Mutational analysis of an antibody Fv modelled against galactosyldiacylglycerol synthase

The target was a galactosyldiacylglycerol synthase sequence from the Terrabacteria group, possibly a single domain: MVQLFDAASGASLGSISEEQLQFMLDQLEEEAAGDQDYYVNRATLEYFAEQGADPALLELLRRALGEREEMDLRWSR

The starting design comprised heavy and light variable domains: VH: QVQLQQPGTELVNPGASLKMSCKTSGYSFSFGMMHWVKQTPGQGLEWIGAINVFDGDTSYSQKFKGKATLTTDTSSSTAYMQLSSLTSEDSAVYYCARPFKINKDYWGQGTSVTVSS VL: QIVLTQSPSSLAVSVGEKVTLSCKSSQSLYSSKLGQNLLAWYQQKSGRSPKLLLHWASTRASGVPDRFTGSGSGTDFTLTISSVKAEDLAVYYCQQYLNKIYTFGGGTKLEIK

Co-folded model of the target and the binder:
């Protein structure tokens, strides 16, 4: 399992599978380079939905974003 | 490694239906999109449609509505396309494709369908 | 549905020459939500499945040589091969993925002298 964090606050957002992480990284065009923050916004989540993202991943990300327009994510194993 | 396995050839009679498979391996077949593409010699690539593996929601090209039906079976990690009322115009190579990410996608090797005339 | 028109339909060039392929869309492919043009380029060699070259109009897919570059926005897009190699013999397709309904262009056949 992979743990997600809000990069700004350090808050835990919950855990995701390796496959859910890989899906997200693939859509963001991030090369695995260690401790970089991963930017997402409302449009990013809509794009994930259009690309068939796991509903559990989408629910977690939407809840984490809440009323905000954008957030930075960090993950660790 | 991610693989999409399709039967190599299908020979079918005019007027019949054909259900072809795309068996996936090397990843979890529980979410994502599966796309289907037709290629006729001299006509290039035509997008048929896509299916959301999780909820079965489908999108079709207008040309293929009523011709193609997309389904999945998660227990066997397999996507299916059924073509109905086959004619010689349906003779083509049919690909399944899985965009795992936008800058890297996976394609089956294609099923060559021949509708005997 | 969005129509993609590719030109030329075919061309033949010598190794080392620069090649420019055009793809024109019947409507804008720019997504203001993503800040990107939702256009991809594919290469298909004879007897093979298509291979992704570029997405978001100009971003090279993993493992694609830097001699392949994409440009353009909105409705007009270009694939450029800066110095053609013999292995670049293929048909090149553009494809749009704006919204849930995808389409391909008719393709451009590149031949090597």
């Amino acid at each position: 399992m992979v743990q997600l964090f809000d990069a700004a606050s350090g808050a835990s957002l919950g855990s995701i599978s390796e496959e859910q992480l890989q899906f997200m990284l693939d859509q963001l065009e991030e090369e695995a380079a260690g401790d970089q923050d991963y930017y997402v916004n409302r449009a990013t989540l809509e794009y994930f939905a259009e690309q068939g993202a796991d509903p559990a991943l989408l629910e977690l990300l939407r809840r984490a974003l809440g009323e905000r327009e954008e957030m930075d994510l960090r993950w660790s194993r | 490694q991610v693989q999409l396995q399709q039967p190599g050839t299908e020979l079918v009679n005019p007027g019949a239906s054909l259900k072809m498979s795309c068996k996936t391996s090397g990843y979890s077949f529980s979410f994502g999109m599966m796309h289907w593409v037709k290629q006729t010699p001299g006509q290039g690539l035509e997008w048929i449609g896509a299916i959301n593996v999780f909820d079965g929601d489908t999108s079709y090209s207008q040309k293929f509505k009523g011709k193609a039906t997309l389904t999945t079976d998660t227990s066997s990690s397999t996507a299916y396309m059924q073509l109905s009322s086959l004619t010689s115009e349906d003779s083509a190579v049919y690909y399944c494709a899985r965009p795992f990410k936008i800058n890297k996608d996976y394609w089956g090797q294609g099923t060559s369908v021949t509708v005997s005339s | 549905q969005i129509v993609l028109t590719q030109s030329p339909s075919s061309l033949a060039v010598s190794v080392g020459e620069k090649v420019t392929l055009s793809c024109k869309s019947s409507q804008s492919l720019y997504s203001s939500k993503l800040g990107q043009n939702l256009l991809a380029w594919y290469q298909q060699k004879s007897g093979r499945s298509p291979k992704l070259l570029l997405h978001w109009a100009s971003t090279r897919a993993s493992g694609v040589p830097d001699r392949f570059t994409g440009s353009g926005s909105g409705t007009d897009f270009t694939l450029t091969i800066s110095s053609v190699k013999a292995e670049d013999l293929a048909v090149y397709y553009c494809q749009q993925y704006l919204n849930k309904i995808y389409t391909f262009g008719g393709g451009t056949k590149l031949e090597i002298k």

The site included helical residues between E18 and L28, the acidic loop E29 to E31, strand residue N41, and a stretch of helix and loop from A43 to P55. Target residues carry no prefix, while H: and L: mark the antibody chains, each numbered sequentially. All structures and outcomes were computed, with each effect resting on a model's assessment of a predicted interface rather than on measurement. Each variant was built from, and compared with, the best design so far, termed the working design.

(1) L:T59I in CDR-L2 was paired with L:Y102P in CDR-L3. The model could not place the starting antibody reliably, so neither original residue had assignable contacts. The variant ranked lower. Its placement was also uncertain, leaving the two losses of a hydroxyl without structural interpretation.

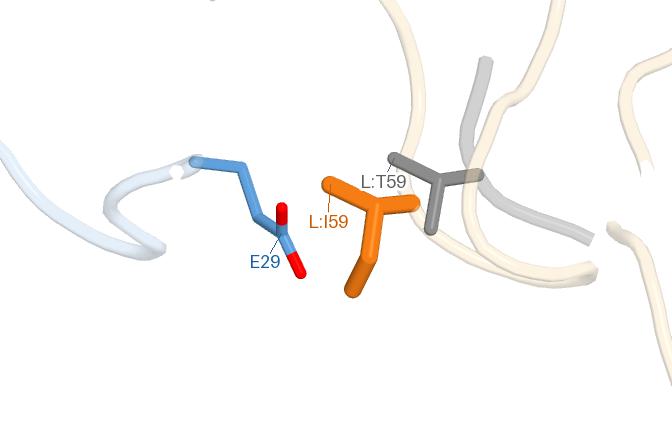
L:T59I is shown with target E29, with the old side chain in gray, the new in orange and target residues in blue. Only one of the repeated predictions is pictured each time, with dashes for its possible hydrogen bonds; the discussion ignores those that don't recur across predictions.

(2) L:W56H replaced a large CDR-L2 aromatic, whose partners were unknown, with a smaller, more polar ring. By the model, this variant was less likely to bind. No dependable pose emerged, although reduced packing surface was a plausible cause.

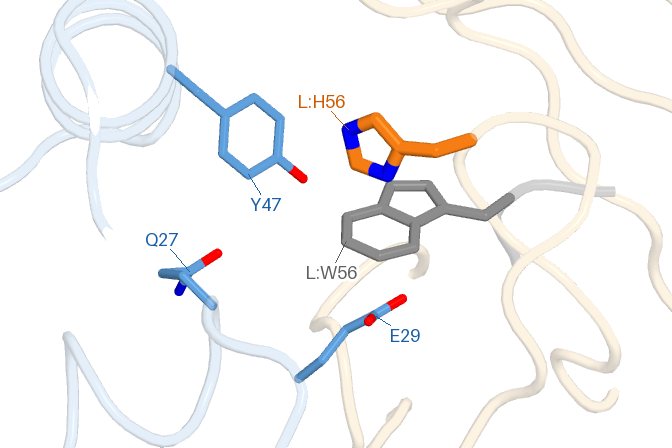
L:W56H is shown with target Q27, E29 and Y47.

(3) H:N103R in CDR-H3 accompanied L:Y102V, again at positions without established contacts. The pair ranked below the working design. Docking remained unresolved, and the cost of adding a charge could not be separated from that of removing a ring.

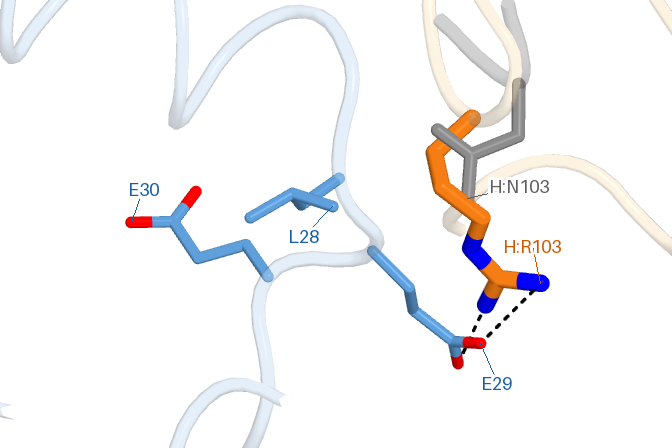
H:N103R is shown with target L28, E29 and E30, the old binder being laid onto the new pose.

(4) H:M33N exchanged a flexible, hydrophobic CDR-H1 side chain, with no known partner yet, for a short amide. Binding became less likely, by the model. The orientation stayed uncertain, so a need for nonpolar surface here was only a conjecture.

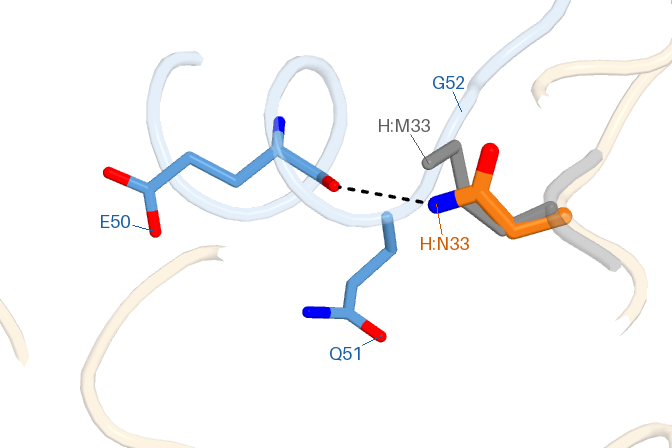
H:M33N is shown with target E50, Q51 and G52.

(5) H:K101T removed a CDR-H3 charge and L:T59F added a ring to CDR-L2; neither original residue had a defined contact. The ranking was essentially unchanged. This variant also lacked a trustworthy pose, and the starting sequence remained the working design.

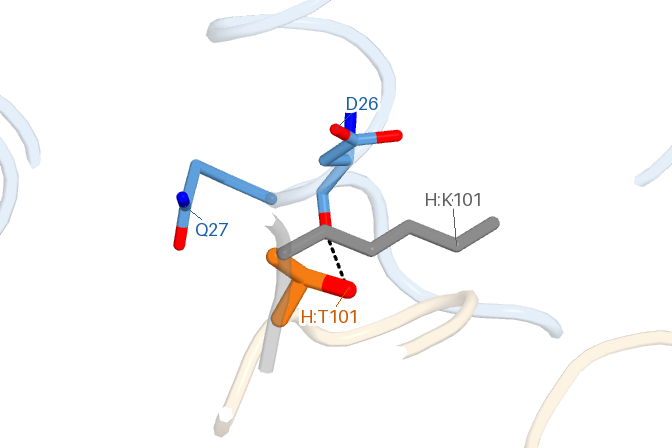
H:K101T is shown with target D26 and Q27.

(6) L:Q36K introduced a positive charge in CDR-L1, where the glutamine's surroundings were undetermined. The variant ranked higher and became the working design. The lysine made no persistent target contact, so direct interactions did not explain the gain, though attraction to the acidic site may have contributed.

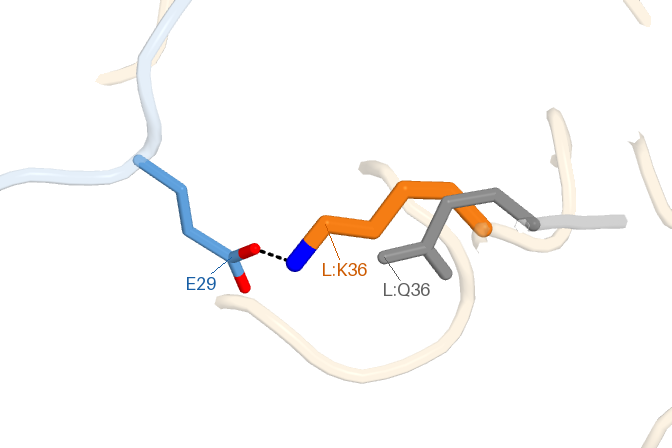
L:Q36K is shown with target E29.

(7) L:L38E placed an acid in CDR-L1, where leucine had only grazed Y47. The variant was about as likely to bind, by the model, and was not retained. Glutamate likewise just brushed Y47, while L:W56 shifted its packing from Q27 and E29 to Y47. Position L:38 appeared peripheral.

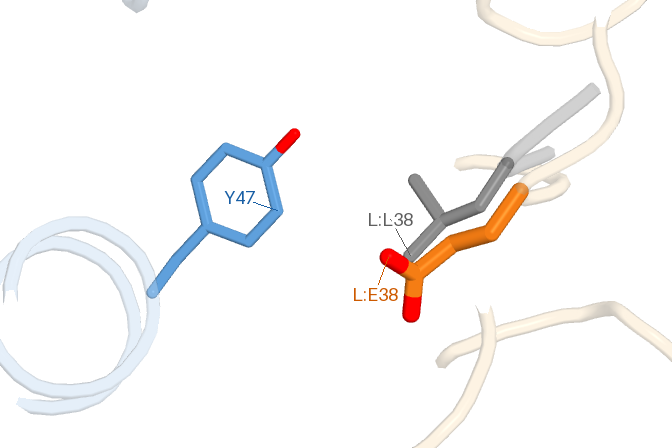
L:L38E is shown with target Y47.

(8) H:K101Y replaced a lysine that had made marginal contact with D26 and Q27. This mutation ranked higher and was carried forward. Tyrosine packed against D26, although H:I102 lost its packing on E29. A broad ring probably covered this helical surface better than a mobile lysine, despite the charge given up.

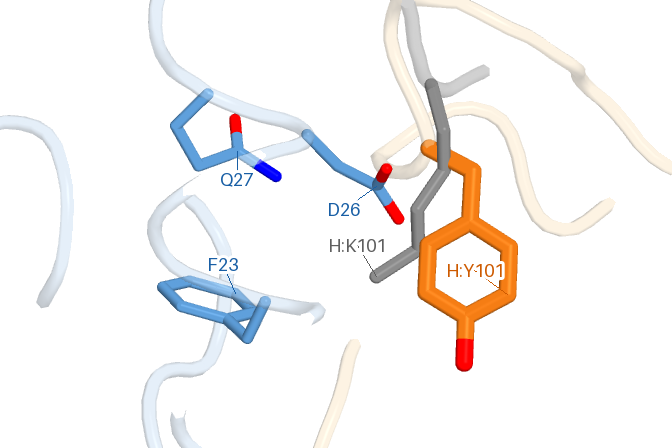
H:K101Y is shown with target F23, D26 and Q27.

(9) H:Y101N, L:L34S and L:L98I were introduced together. The tyrosine had rested against D26 and L:L34 against A43 and Y47, whereas L:L98 in CDR-L3 had no consistent partner. The variant ranked far lower. The model no longer found a reliable pose, perhaps because two packing residues had become small and polar, but no mutation could be blamed individually.

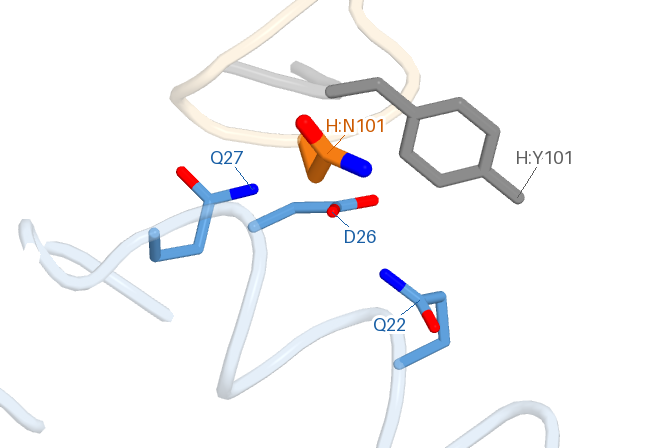
H:Y101N is shown with target Q22, D26 and Q27, the variant being laid onto the earlier design's pose.

(10) H:F100I and H:I102L in CDR-H3 were combined with L:L38P. Previously, H:F100 had made a backbone hydrogen bond to Q27, H:I102 had packed on D26 and Q27, and L:L38 had skimmed Y47. By the model, the combination was more likely to bind, and it became the working design. H:I100 now packed on D26 and H:L102 on Q22, while the backbones of H:L102 and H:N103 hydrogen-bonded to D26. The proline had no lasting contact, but L:K36 settled against L28 and L:W56 hydrogen-bonded to the Q27 backbone. Together, the mutations seemed to reseat CDR-H3 around D26.

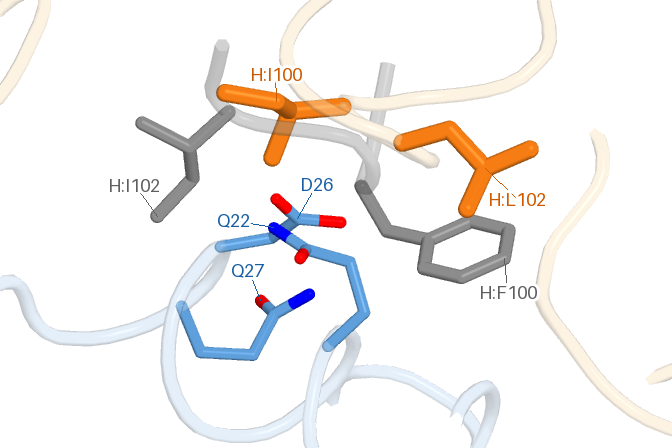
H:I102L and H:F100I are shown with target Q22, D26 and Q27, the old binder being laid onto the new pose.

(11) L:K100E reversed the charge of a CDR-L3 residue that had lain against E50. The ranking fell sharply. The antibody could no longer be placed with confidence, plausibly because the new carboxylate was repelled by E50 and the generally acidic surface.

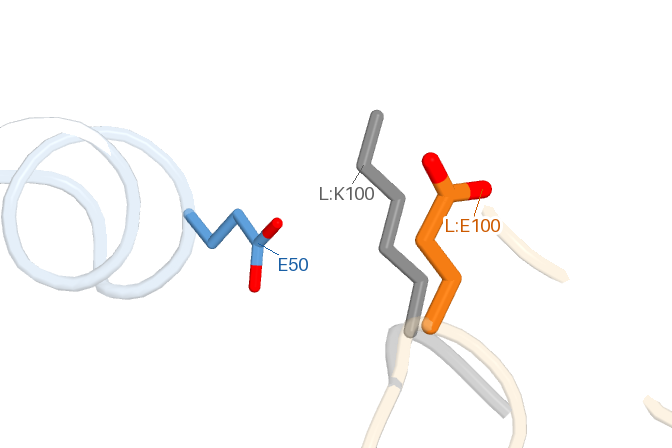
L:K100E is shown with target E50, the variant being laid onto the earlier design's pose.

(12) L:K36T shortened and neutralised the side chain that had packed on L28. The model judged this variant much less likely to bind. Threonine made only glancing contact with E29, L:W56 gained packing on E29, and L:L34 lost A43. Since glutamine had also ranked below lysine, the position probably benefited from length and positive charge together.

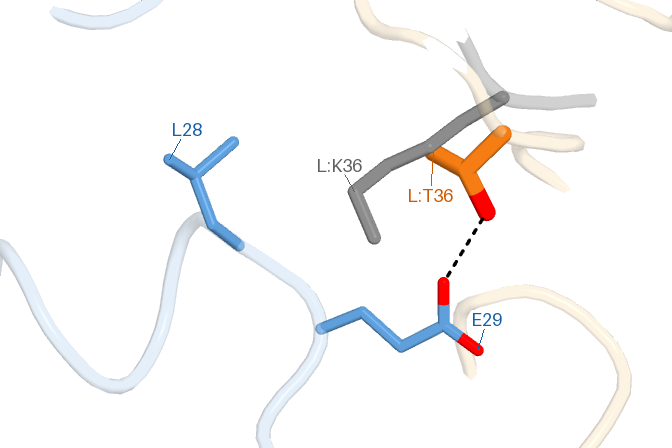
L:K36T is shown with target L28 and E29.

(13) H:L102G was paired with L:Y97D in CDR-L3. The leucine had packed on Q22 and bonded to D26 through its backbone, while the tyrosine had scarcely reached Y47. This variant ranked far below the working design. Glycine kept only a faint contact with D26, and aspartate had no stable partner. L:K36 and L:W56 both left L28, and the latter lost its bond to Q27. A new backbone hydrogen bond from H:S28 to E19 and a salt bridge from L:K33 to E46 did not compensate. Loop flexibility, lost packing or the added acid could each have been responsible.

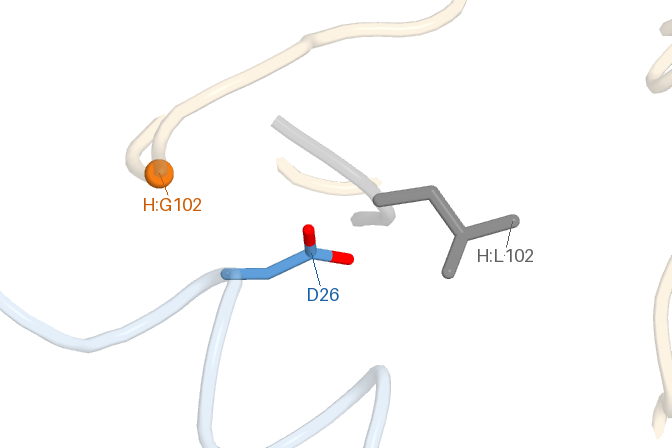
H:L102G is shown with target D26, the old binder being laid onto the new pose.

(14) H:F54Y in CDR-H2 accompanied H:L102K. The phenylalanine had packed on P55, and the leucine had engaged Q22 and D26. The pair ranked higher and was adopted. Both replacements preserved those contacts, including the backbone bond to D26, so the contacts did not explain the gain. Either the added hydroxyl or a positive charge near the acidic helix might have helped.

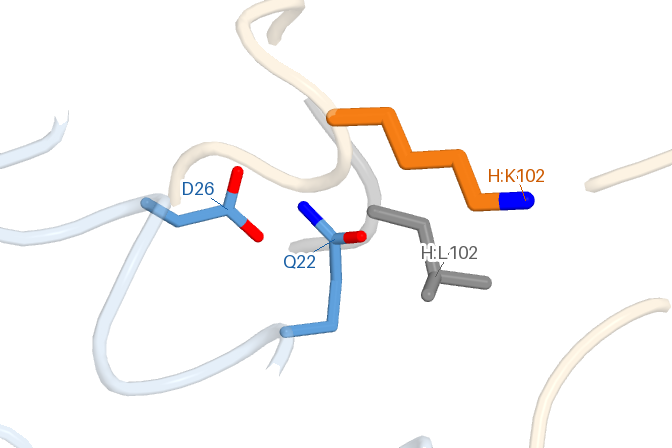
H:L102K is shown with target Q22 and D26.

(15) H:K102Y and H:N103F placed adjacent rings in CDR-H3. Both original residues had made backbone hydrogen bonds to D26, and the lysine had also packed on Q22. The variant was more likely to bind, by the model, and was kept. Those interactions survived, and H:F103 additionally packed on L25, D26, E30 and E31. In CDR-L2, L:T59 gained packing on E30 and L:S62 a hydrogen bond to E31, although H:Y101 lost packing on Q22 and L:K36 a salt bridge with E30. The phenylalanine's wider coverage was a plausible explanation, but it was not tested alone.

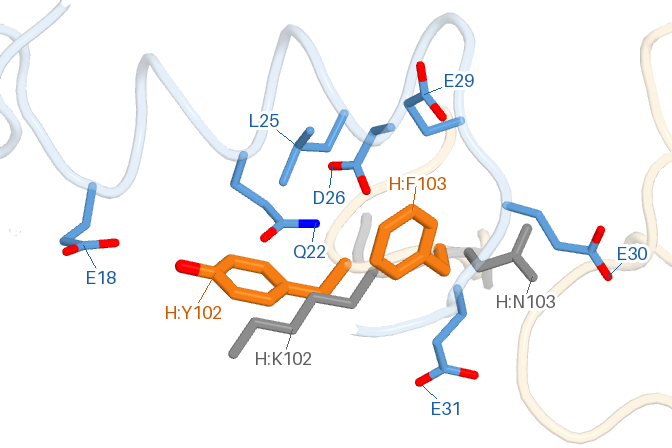
H:N103F and H:K102Y are shown with target E18, Q22, L25, D26, E29, E30 and E31.

This last variant was the best overall, ranking far above the start with a confidently predicted interface. It differed from the start by H:F54Y, H:F100I, H:K101Y, H:I102Y, H:N103F, L:Q36K and L:L38P.

Its sequence was: VH: QVQLQQPGTELVNPGASLKMSCKTSGYSFSFGMMHWVKQTPGQGLEWIGAINVYDGDTSYSQKFKGKATLTTDTSSSTAYMQLSSLTSEDSAVYYCARPIYYFKDYWGQGTSVTVSS VL: QIVLTQSPSSLAVSVGEKVTLSCKSSQSLYSSKLGKNPLAWYQQKSGRSPKLLLHWASTRASGVPDRFTGSGSGTDFTLTISSVKAEDLAVYYCQQYLNKIYTFGGGTKLEIK

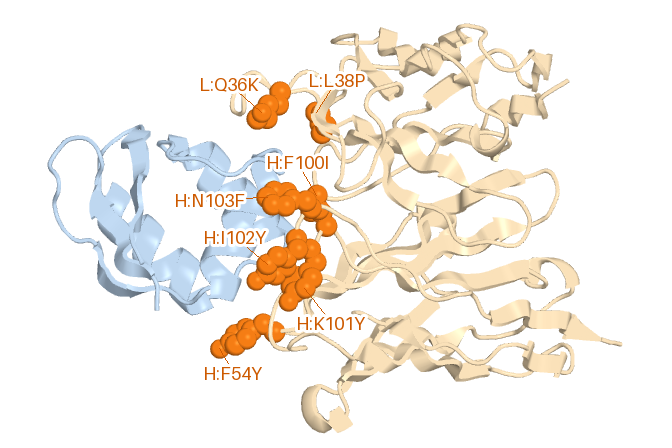
The whole final complex is shown with the target in pale blue, the binder in pale orange and side chains differing from the start as orange spheres.

The predictions favored a CDR-H3 that combined backbone hydrogen bonds to D26 with substantial packing side chains: isoleucine at H:100 against D26, tyrosine at H:101 against E19, and rings at H:102 and H:103 covering Q22, L25, E30 and E31. Position H:102 also accommodated leucine and lysine. On the light chain, they favored lysines at L:36, against L28, and L:100, beside E50, with L:L34 on A43 and Y47 and L:W56 on L28 and Y47. H:F31, H:G32, H:M33, H:Y54 and L:Y102 covered the region from Q51 to P55. The predictions argued against an acid facing E50, a short neutral residue at L:36, and smaller polar replacements for L:W56 or H:M33. Less certainly, because the mutations came in combinations, they disfavored glycine at H:102 and small polar residues at H:101 and L:34.